# A nanobody against an acidic face of a winged helix domain

A glutamate sits between a valine and a proline on a loop of our target, a winged helix-turn-helix domain-containing protein from Lawsonella. With several acidic neighbors, it marks the site for a 117-residue nanobody. Every structure here is computed, and so is every verdict on whether a swap strengthens, weakens or preserves binding.

The target: MGELLARVRAALRRAGLEQPAETVVETEDGRVQFDVARQVVTCEGERVHLTPHELAMVMFLVRHRGRLVTKKELLRAVWGENYTKENNHLRVYIKQIREKLEVEPSQPQYFVTELGAGYRFVL

The starting nanobody: EVQLVESGGGLVQPGGSLRLSCAASGGSISTNGVGWFRQAPGKEREFVAAIRVKYGFTAYADSVKGRFTISADNSKNTAYLQMNSLKPEDTAVYYCAKRRRGDGRDWGQGTLVTVSS

Predicted complex (target, then binder):
């Protein structure tokens, strides 16, 4: 059922008959949808369970799509000022996000590492 | 635990083609993703290609993109790797791997591909 709806929405967007919701971001391949307003992530037609920290991290990266988000910015966005030096938390959460959302977590397509700097969400 | 048996490896000249197969038993390839990794002598094992069989989403290493194609036949519980335009640097033992729920993978025994004149 969800797959059918996704195909219909994609077809309507190509035809220009459906306005995209302003708070919903979809990956270029159509596989993952991020509903920022409802704080819901759907992958391959199914809602994905993300912990509160995972969800906050995902939504922050999605809001800054295409831009480098430094490790410090991401830590501050999710944990506040007191956790800006806890880099090990980021690697664990990014690994879990990739396990849940990437086609192949060891070769990420959406949540890309910028070596030595931070992360980028790519559509 | 899923058992994976690779086949189709061999010796081929540069520019040639091979098709690898990965037959699965004890579990379905249509869950959690299945793919190929390779290991050349003296190097770490590296990702080659993966497929989410149910909907056909794929991922490829940059080094093989456009030359290799991963596919699956769910009715035979088998994944395939079509390798075209082979180069000497593609020489490696190729391993099929199936993701488990959670963390970890089930691995096949490997099949040797040698690209040499």
């Amino acid at each position: 059922m969800g797959e059918l709806l996704a195909r219909v929405r994609a077809a309507l967007r190509r035809a220009g008959l459906e306005q995209p919701a302003e708070t919903v971001v979809e990956t270029e391949d159509g596989r993952v949808q991020f509903d920022v307003a409802r704080q819901v992530v759907t992958c391959e037609g199914e809602r994905v369970h993300l912990t509160p920290h995972e969800l906050a991290m995902v939504m922050f990266l999605v809001r800054h799509r295409g831009r480098l988000v430094t490790k410090k910015e991401l830590l501050r966005a999710v944990w506040g000022e007191n956790y800006t030096k806890e880099n090990n938390h980021l690697r664990v959460y990014i690994k879990q996000i990739r396990e849940k959302l990437e086609v192949e977590p060891s070769q990420p397509q959406y949540f890309v590492t910028e070596l030595g700097a931070g992360y980028r969400f790519v559509l | 635990e899923v058992q994976l048996v690779e086949s189709g490896g061999g010796l081929v000249q540069p520019g040639g083609s091979l098709r690898l197969s990965c037959a699965a038993s004890g579990g379905s390839i249509s869950t959690n993703g299945v793919g190929w990794f390779r290991q050349a002598p003296g190097k770490e094992r590296e990702f080659v290609a993966a497929i989410r069989v149910k909907y056909g989403f794929t991922a490829y290493a940059d080094s093989v993109k456009g030359r290799f194609t991963i596919s699956a036949d769910n009715s035979k519980n088998t994944a395939y790797l079509q390798m075209n335009s082979l180069k000497p640097e593609d020489t490696a033992v190729y391993y099929c791997a199936k993701r488990r729920r959670g963390d970890g993978r089930d691995w096949g025994q490997g099949t040797l591909v040698t690209v040499s004149s």

Numbering runs sequentially along each chain, with no antibody scheme. That glutamate is target E104, in the loop from E102 to Q109 that follows a helix ending in E99 and K100. Nearby lie target D29, R31, E44 and E46.

In the starting model, the nanobody's framework F47 rests against target E104 and Q107. CDR2 brings R52, Y55 and F57 to target E44, while R99 and R105 of CDR3 form salt bridges with target E99 and E104, respectively.

All swaps are in the nanobody. Each candidate is built on the best design so far, the reference, and compared with it.

## CDR2 beside the target's R31

Q: Is V53L+F57H predicted to gain or lose affinity?

A: It is predicted to lose a great deal. Position 53 makes no lasting contact as valine or leucine. F57 lies against target D29, R31 and E44, whereas histidine keeps R31 and E44 but lets go of D29. The nanobody's K54 gains a salt bridge to target E46, evidently too little to compensate. This pair alone cannot tell us which swap is responsible.

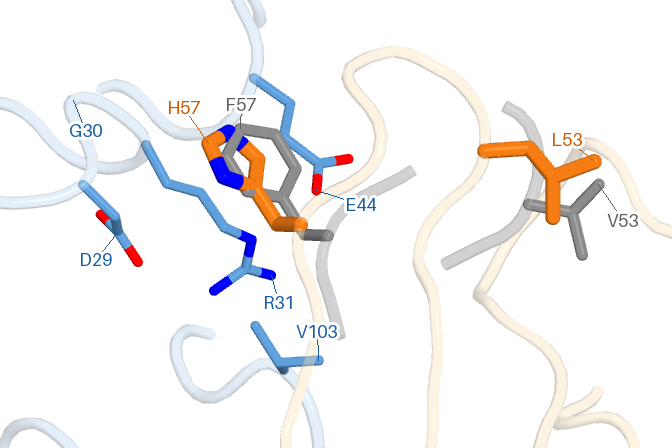
V53L+F57H near target D29, R31 and E44, with old side chains gray, new ones orange and target residues blue. Here and below, any dashes link polar atoms that lie close in one sampled model; some don't hold up in repeat predictions, and the text doesn't count them.

Q: Would F57H alone count as affinity-maturing?

A: No, predicted affinity erodes, though less than with the pair. This time histidine keeps target D29 and R31 and loses E44. A smaller, more polar ring seems unable to cover the whole patch that phenylalanine spans.

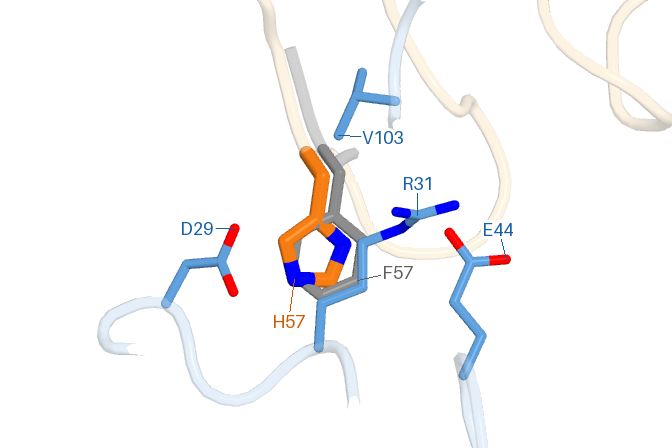
F57H with target D29, R31 and E44.

Q: How does F57L+R105D rate: helpful, harmful or neutral?

A: Very harmful, by prediction, and no reliable complex emerges. Leucine removes the aromatic face at 57, while aspartate puts a negative charge where arginine paired with target E104. Either could be costly.

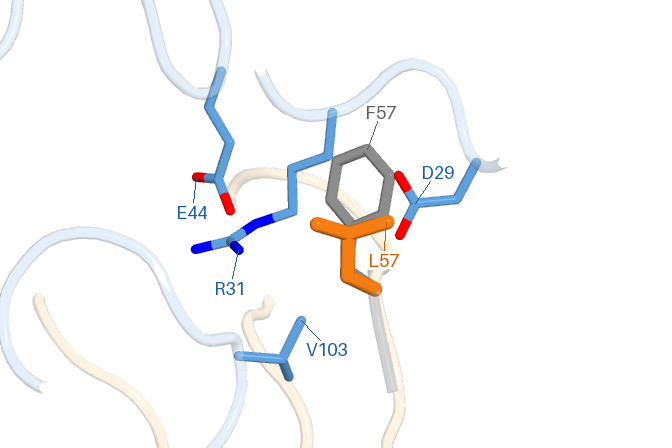
F57L, overlaid on the reference pose, near target D29, R31 and E44.

## Around the target's E44, V103 and E104

Q: Does G33L+Y55H disrupt the modelled association?

A: No, it promotes association in the model and becomes the reference. In CDR1, G33 makes no steady contact, but leucine reaches target E104. Y55 only leans on target E44, whereas histidine also hydrogen-bonds to it.

Meanwhile, the nanobody's R52 trades its salt bridge with target E44 for hydrogen bonds to the backbone of E102 and V103, and its R99 slips off target P105. Both swaps add a plausible interaction, so the credit stays with the pair.

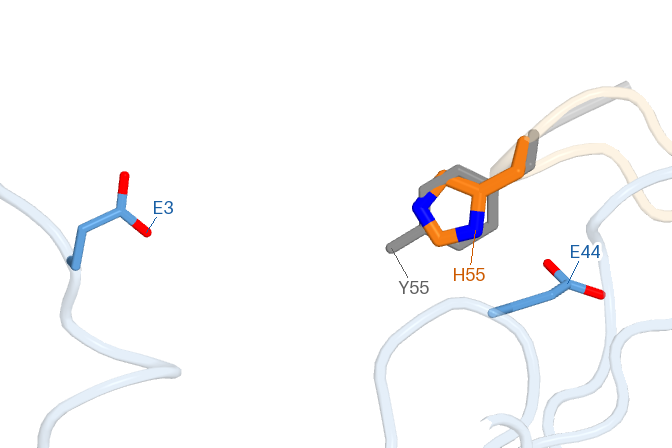
Y55H with target E44 and E3.

Q: Is A50Q+R105W predicted to bind worse than the reference?

A: Yes, far worse, with no trustworthy placement. A50 in CDR2 only grazes target E104, and glutamine may be too long for that spot. Tryptophan cannot reproduce the salt bridge from R105 to the same glutamate.

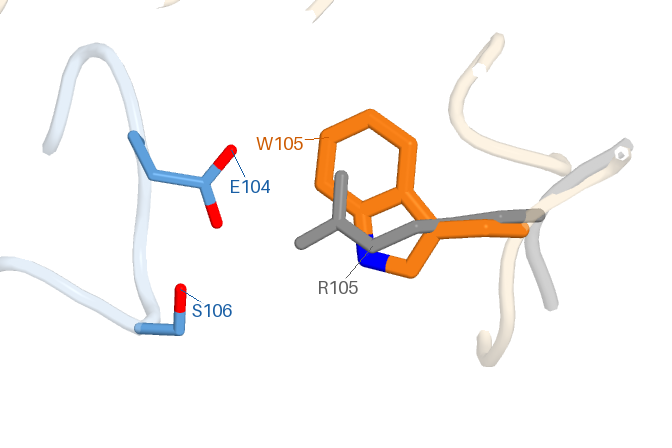
R105W, overlaid on the reference pose, near target E104 and S106.

Q: What is the expected effect of A59V on binding?

A: Essentially none, so the reference stays. Alanine and valine at this CDR2 position both touch target V103. The extra methyl groups fit but find no new partner.

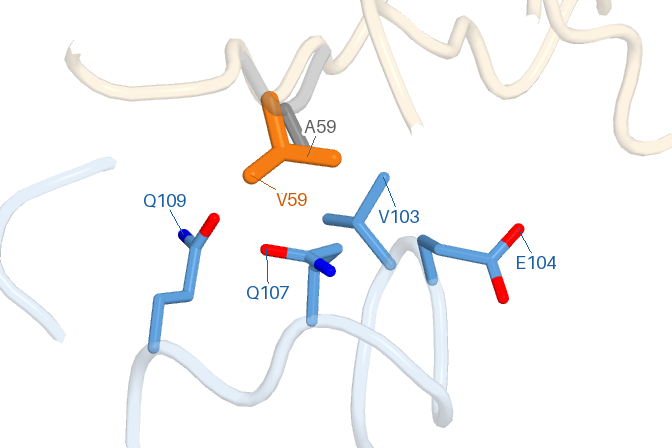
A59V with target V103, E104, Q107 and Q109.

## The arginines of CDR2 and CDR3

Q: Does predicted affinity rise or fall with R52N+R101G?

A: It falls steeply, and the model cannot settle on a complex. The swap at 52 removes an arginine that hydrogen-bonds to the backbone of target E102 and V103, but also sits close to the like-charged target R31. R101 has no steady contact in this reference, although glycine there could loosen CDR3. The contacts do not single out a cause.

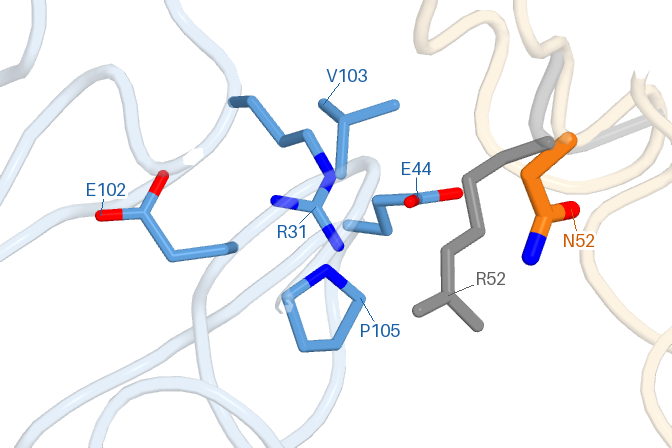
R52N, overlaid on the reference pose, near target R31, E44, E102 and V103.

Q: Is R99K+G102I an affinity-maturing change?

A: No, computed affinity declines. Lysine preserves the salt bridge that R99 makes with target E99, and isoleucine loses only the faint touch of G102 on that residue. Such small differences explain little, though a branched side chain replacing glycine may restrict the shape of CDR3.

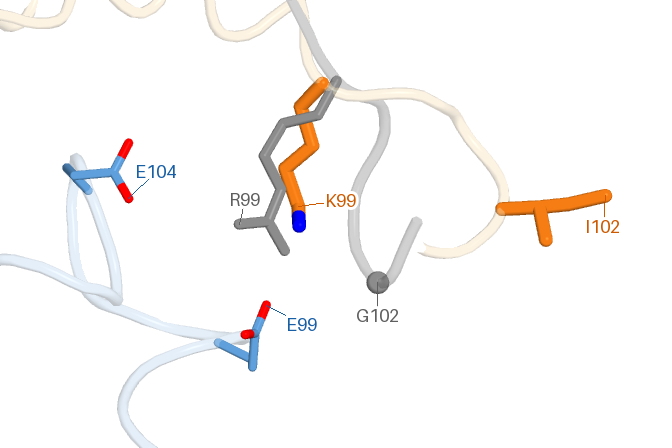
R99K+G102I with target E99 and E104.

Q: Does R52S+R105G help, hurt or make no difference?

A: It is predicted to hurt badly, leaving no dependable pose. Serine is too short for the reach of R52 to the backbone of target E102 and V103, and glycine deletes the salt bridge to target E104. These are separate losses, and they need not matter equally.

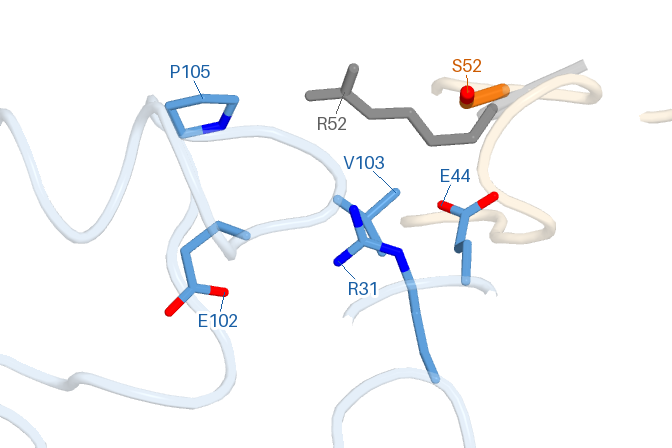
R52S, overlaid on the reference pose, near target R31, E44, E102 and V103.

Q: Does R52S on its own disrupt association?

A: No, predicted association improves, and this is the new reference. Serine hydrogen-bonds to target E44, and the positive charge beside target R31 is gone. The nanobody's R99 gives up its salt bridge and now hydrogen-bonds to the backbone of target E99, E102 and V103, taking over where R52 used to bind. L33 leaves target E104.

Relief of repulsion and a better seat for R99 are both plausible reasons. The result also points to R105G as the trouble in the previous candidate.

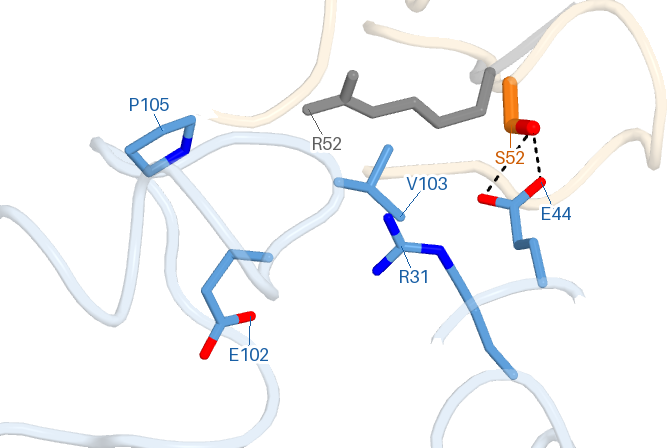
R52S with target R31, E44, E102 and V103.

## The target's helix end and the loop beyond

Q: Is R99N a weaker predicted binder than the reference?

A: Yes, much weaker, with no credible docking. Besides its hydrogen bonds to the target backbone, R99 lies along target P105. Asparagine can donate hydrogen bonds too, but probably lacks the reach, and it has no positive charge to attract backbone carbonyls.

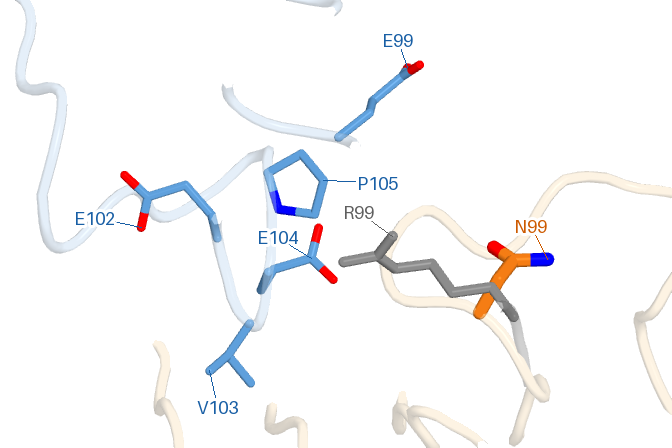
R99N, overlaid on the reference pose, near target E99, E102, V103 and P105.

Q: What should we expect from I51V+R101S?

A: Binding is expected to diminish sharply, and the pose becomes uncertain. I51 in CDR2 only brushes target V103. In this reference, however, R101 forms a salt bridge with target E46 and rests against C43 and K100. Shortening it to serine is the likelier cause, though the swap is not tested alone.

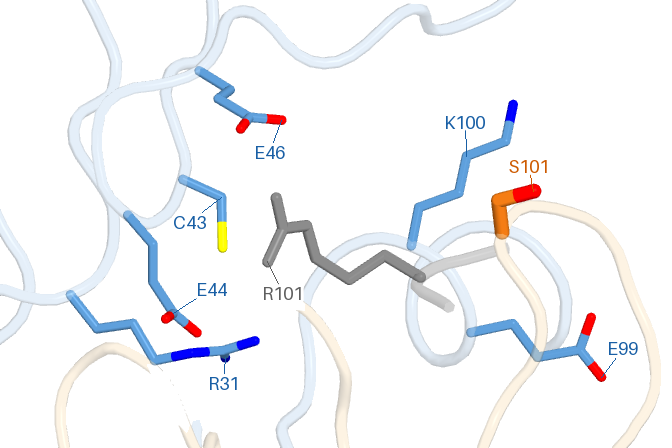
R101S, overlaid on the reference pose, near target C43, E46 and K100.

Q: Does A50V+R105G gain or lose affinity in the model?

A: It loses heavily in the model, which finds no convincing arrangement. Valine adds bulk where A50 just skims target V103 and E104. Glycine again removes the salt bridge to target E104, which could be enough by itself.

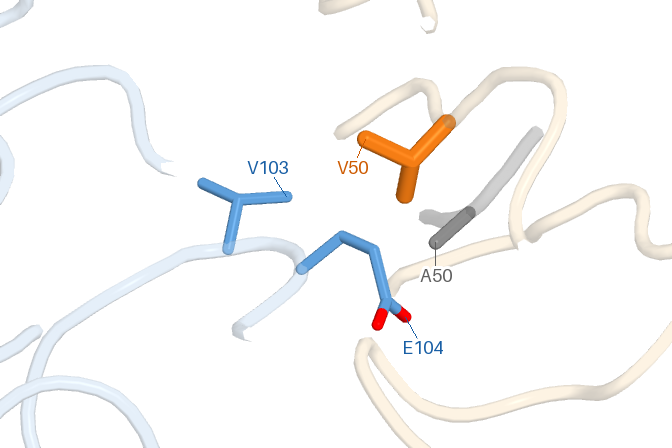
A50V with target V103 and E104.

Q: Would R99V mature affinity?

A: No, predicted affinity drops severely, and the complex is poorly defined. Valine's side chain cannot donate any of the hydrogen bonds that arginine offers the backbone of target E99, E102 and V103. A short side chain appears inadequate here, whether polar or greasy.

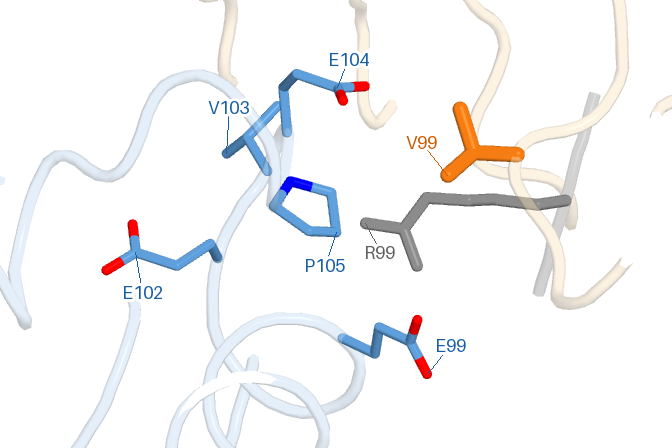
R99V, overlaid on the reference pose, near target E99, E102, V103 and P105.

Q: Helpful, harmful or neutral: where does A59V+R105K land?

A: It is predicted to help, and it becomes the reference. V59 keeps the contact with target V103 and now also reaches Q109. Lysine maintains the salt bridge to target E104, and framework F37 comes into contact with that glutamate too, perhaps because lysine's slimmer tip leaves room. A59V was neutral earlier, but on a different reference, so lysine cannot claim the gain alone.

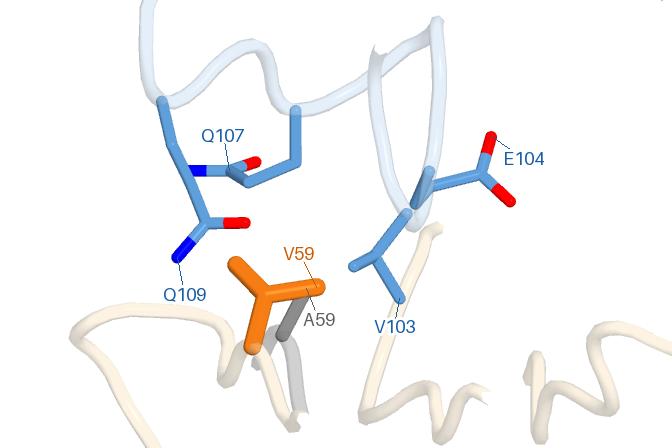
A59V with target V103, E104, Q107 and Q109.

## CDR2 and CDR3 across the site

Q: Does T58R+R99F disrupt the predicted association?

A: Yes, drastically, and no pose can be trusted. T58 in CDR2 has only a glancing contact with target Q109. Phenylalanine at 99 could conceivably lie against target P105, but its ring cannot replace arginine's hydrogen bonds to the backbone. That fits the other uncharged replacements at 99, although T58R may contribute.

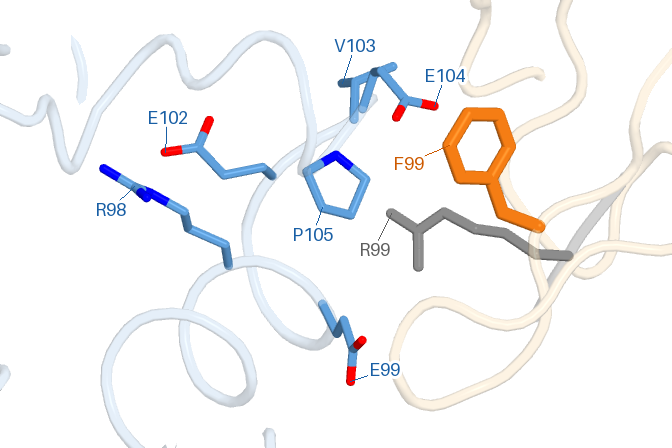
R99F, overlaid on the reference pose, near target E99, E102, V103 and P105.

Q: Is K54S+K105Y worse at binding than the reference?

A: Yes, it is predicted to be far worse, without a well-defined complex. K54 pairs with target E46 and hydrogen-bonds to the backbone of E44, while K105 pairs with target E104. Both swaps strip positive charge from an acidic surface, and their effects cannot be separated.

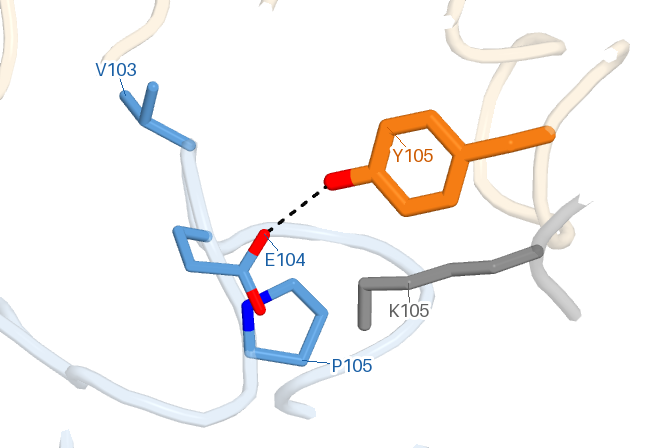
K105Y with target V103, E104 and P105.

Q: What effect is H55D+G102K expected to have?

A: Binding is expected to fall greatly, with no reliable docking. Aspartate places a negative charge beside target E44, where histidine makes a hydrogen bond. G102 shares a backbone-to-backbone hydrogen bond with target E99, and lysine may disturb that close approach despite its complementary charge.

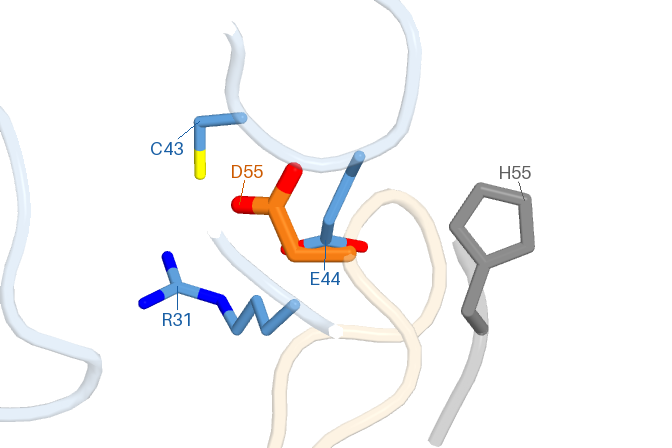
H55D, overlaid on the reference pose, near target R31, C43 and E44.

## The assembled interface

The best design overall carries G33L+R52S+Y55H+A59V+R105K. It is predicted to bind far better than the start, with a confidently modelled interface.

Its sequence: EVQLVESGGGLVQPGGSLRLSCAASGGSISTNLVGWFRQAPGKEREFVAAISVKHGFTVYADSVKGRFTISADNSKNTAYLQMNSLKPEDTAVYYCAKRRRGDGKDWGQGTLVTVSS

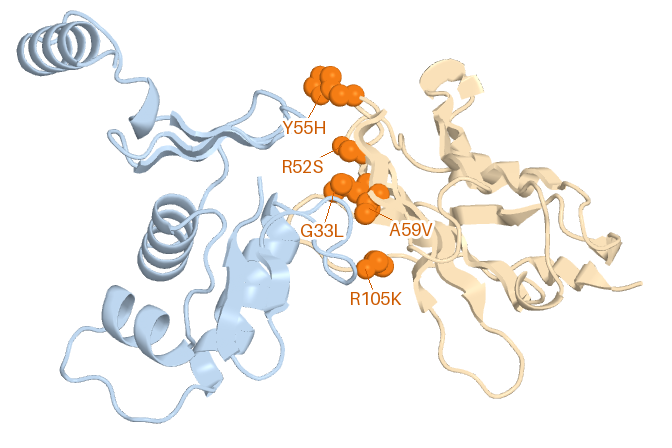
The whole final complex, with the target pale blue, the nanobody pale orange and side chains that differ from the start as orange spheres.

## What this target wants

The predictions favor positive charge in specific places. Nanobody position 99 wants arginine, long enough to hydrogen-bond to the backbone of target E99, E102 and V103. Position 105 wants a cation for target E104, with lysine in the best design. K54 and R101 both pair with target E46, though the evidence for keeping them comes from double swaps.

Around target E44, the models favor neutral hydrogen-bonding side chains: serine at 52 and histidine at 55. Serine outdoes arginine at 52, where a positive charge sits close to target R31. The nonpolar contacts come from F57 across target D29, R31 and E44, from L33 and V59 against target V103, and from framework F37 and F47 beside target E104.

The predictions argue against replacing R99, removing the positive charge at 105 or shrinking the ring at 57. More tentatively, since these swaps only appear in pairs, they discourage an acid at 55 and added bulk at A50 or G102.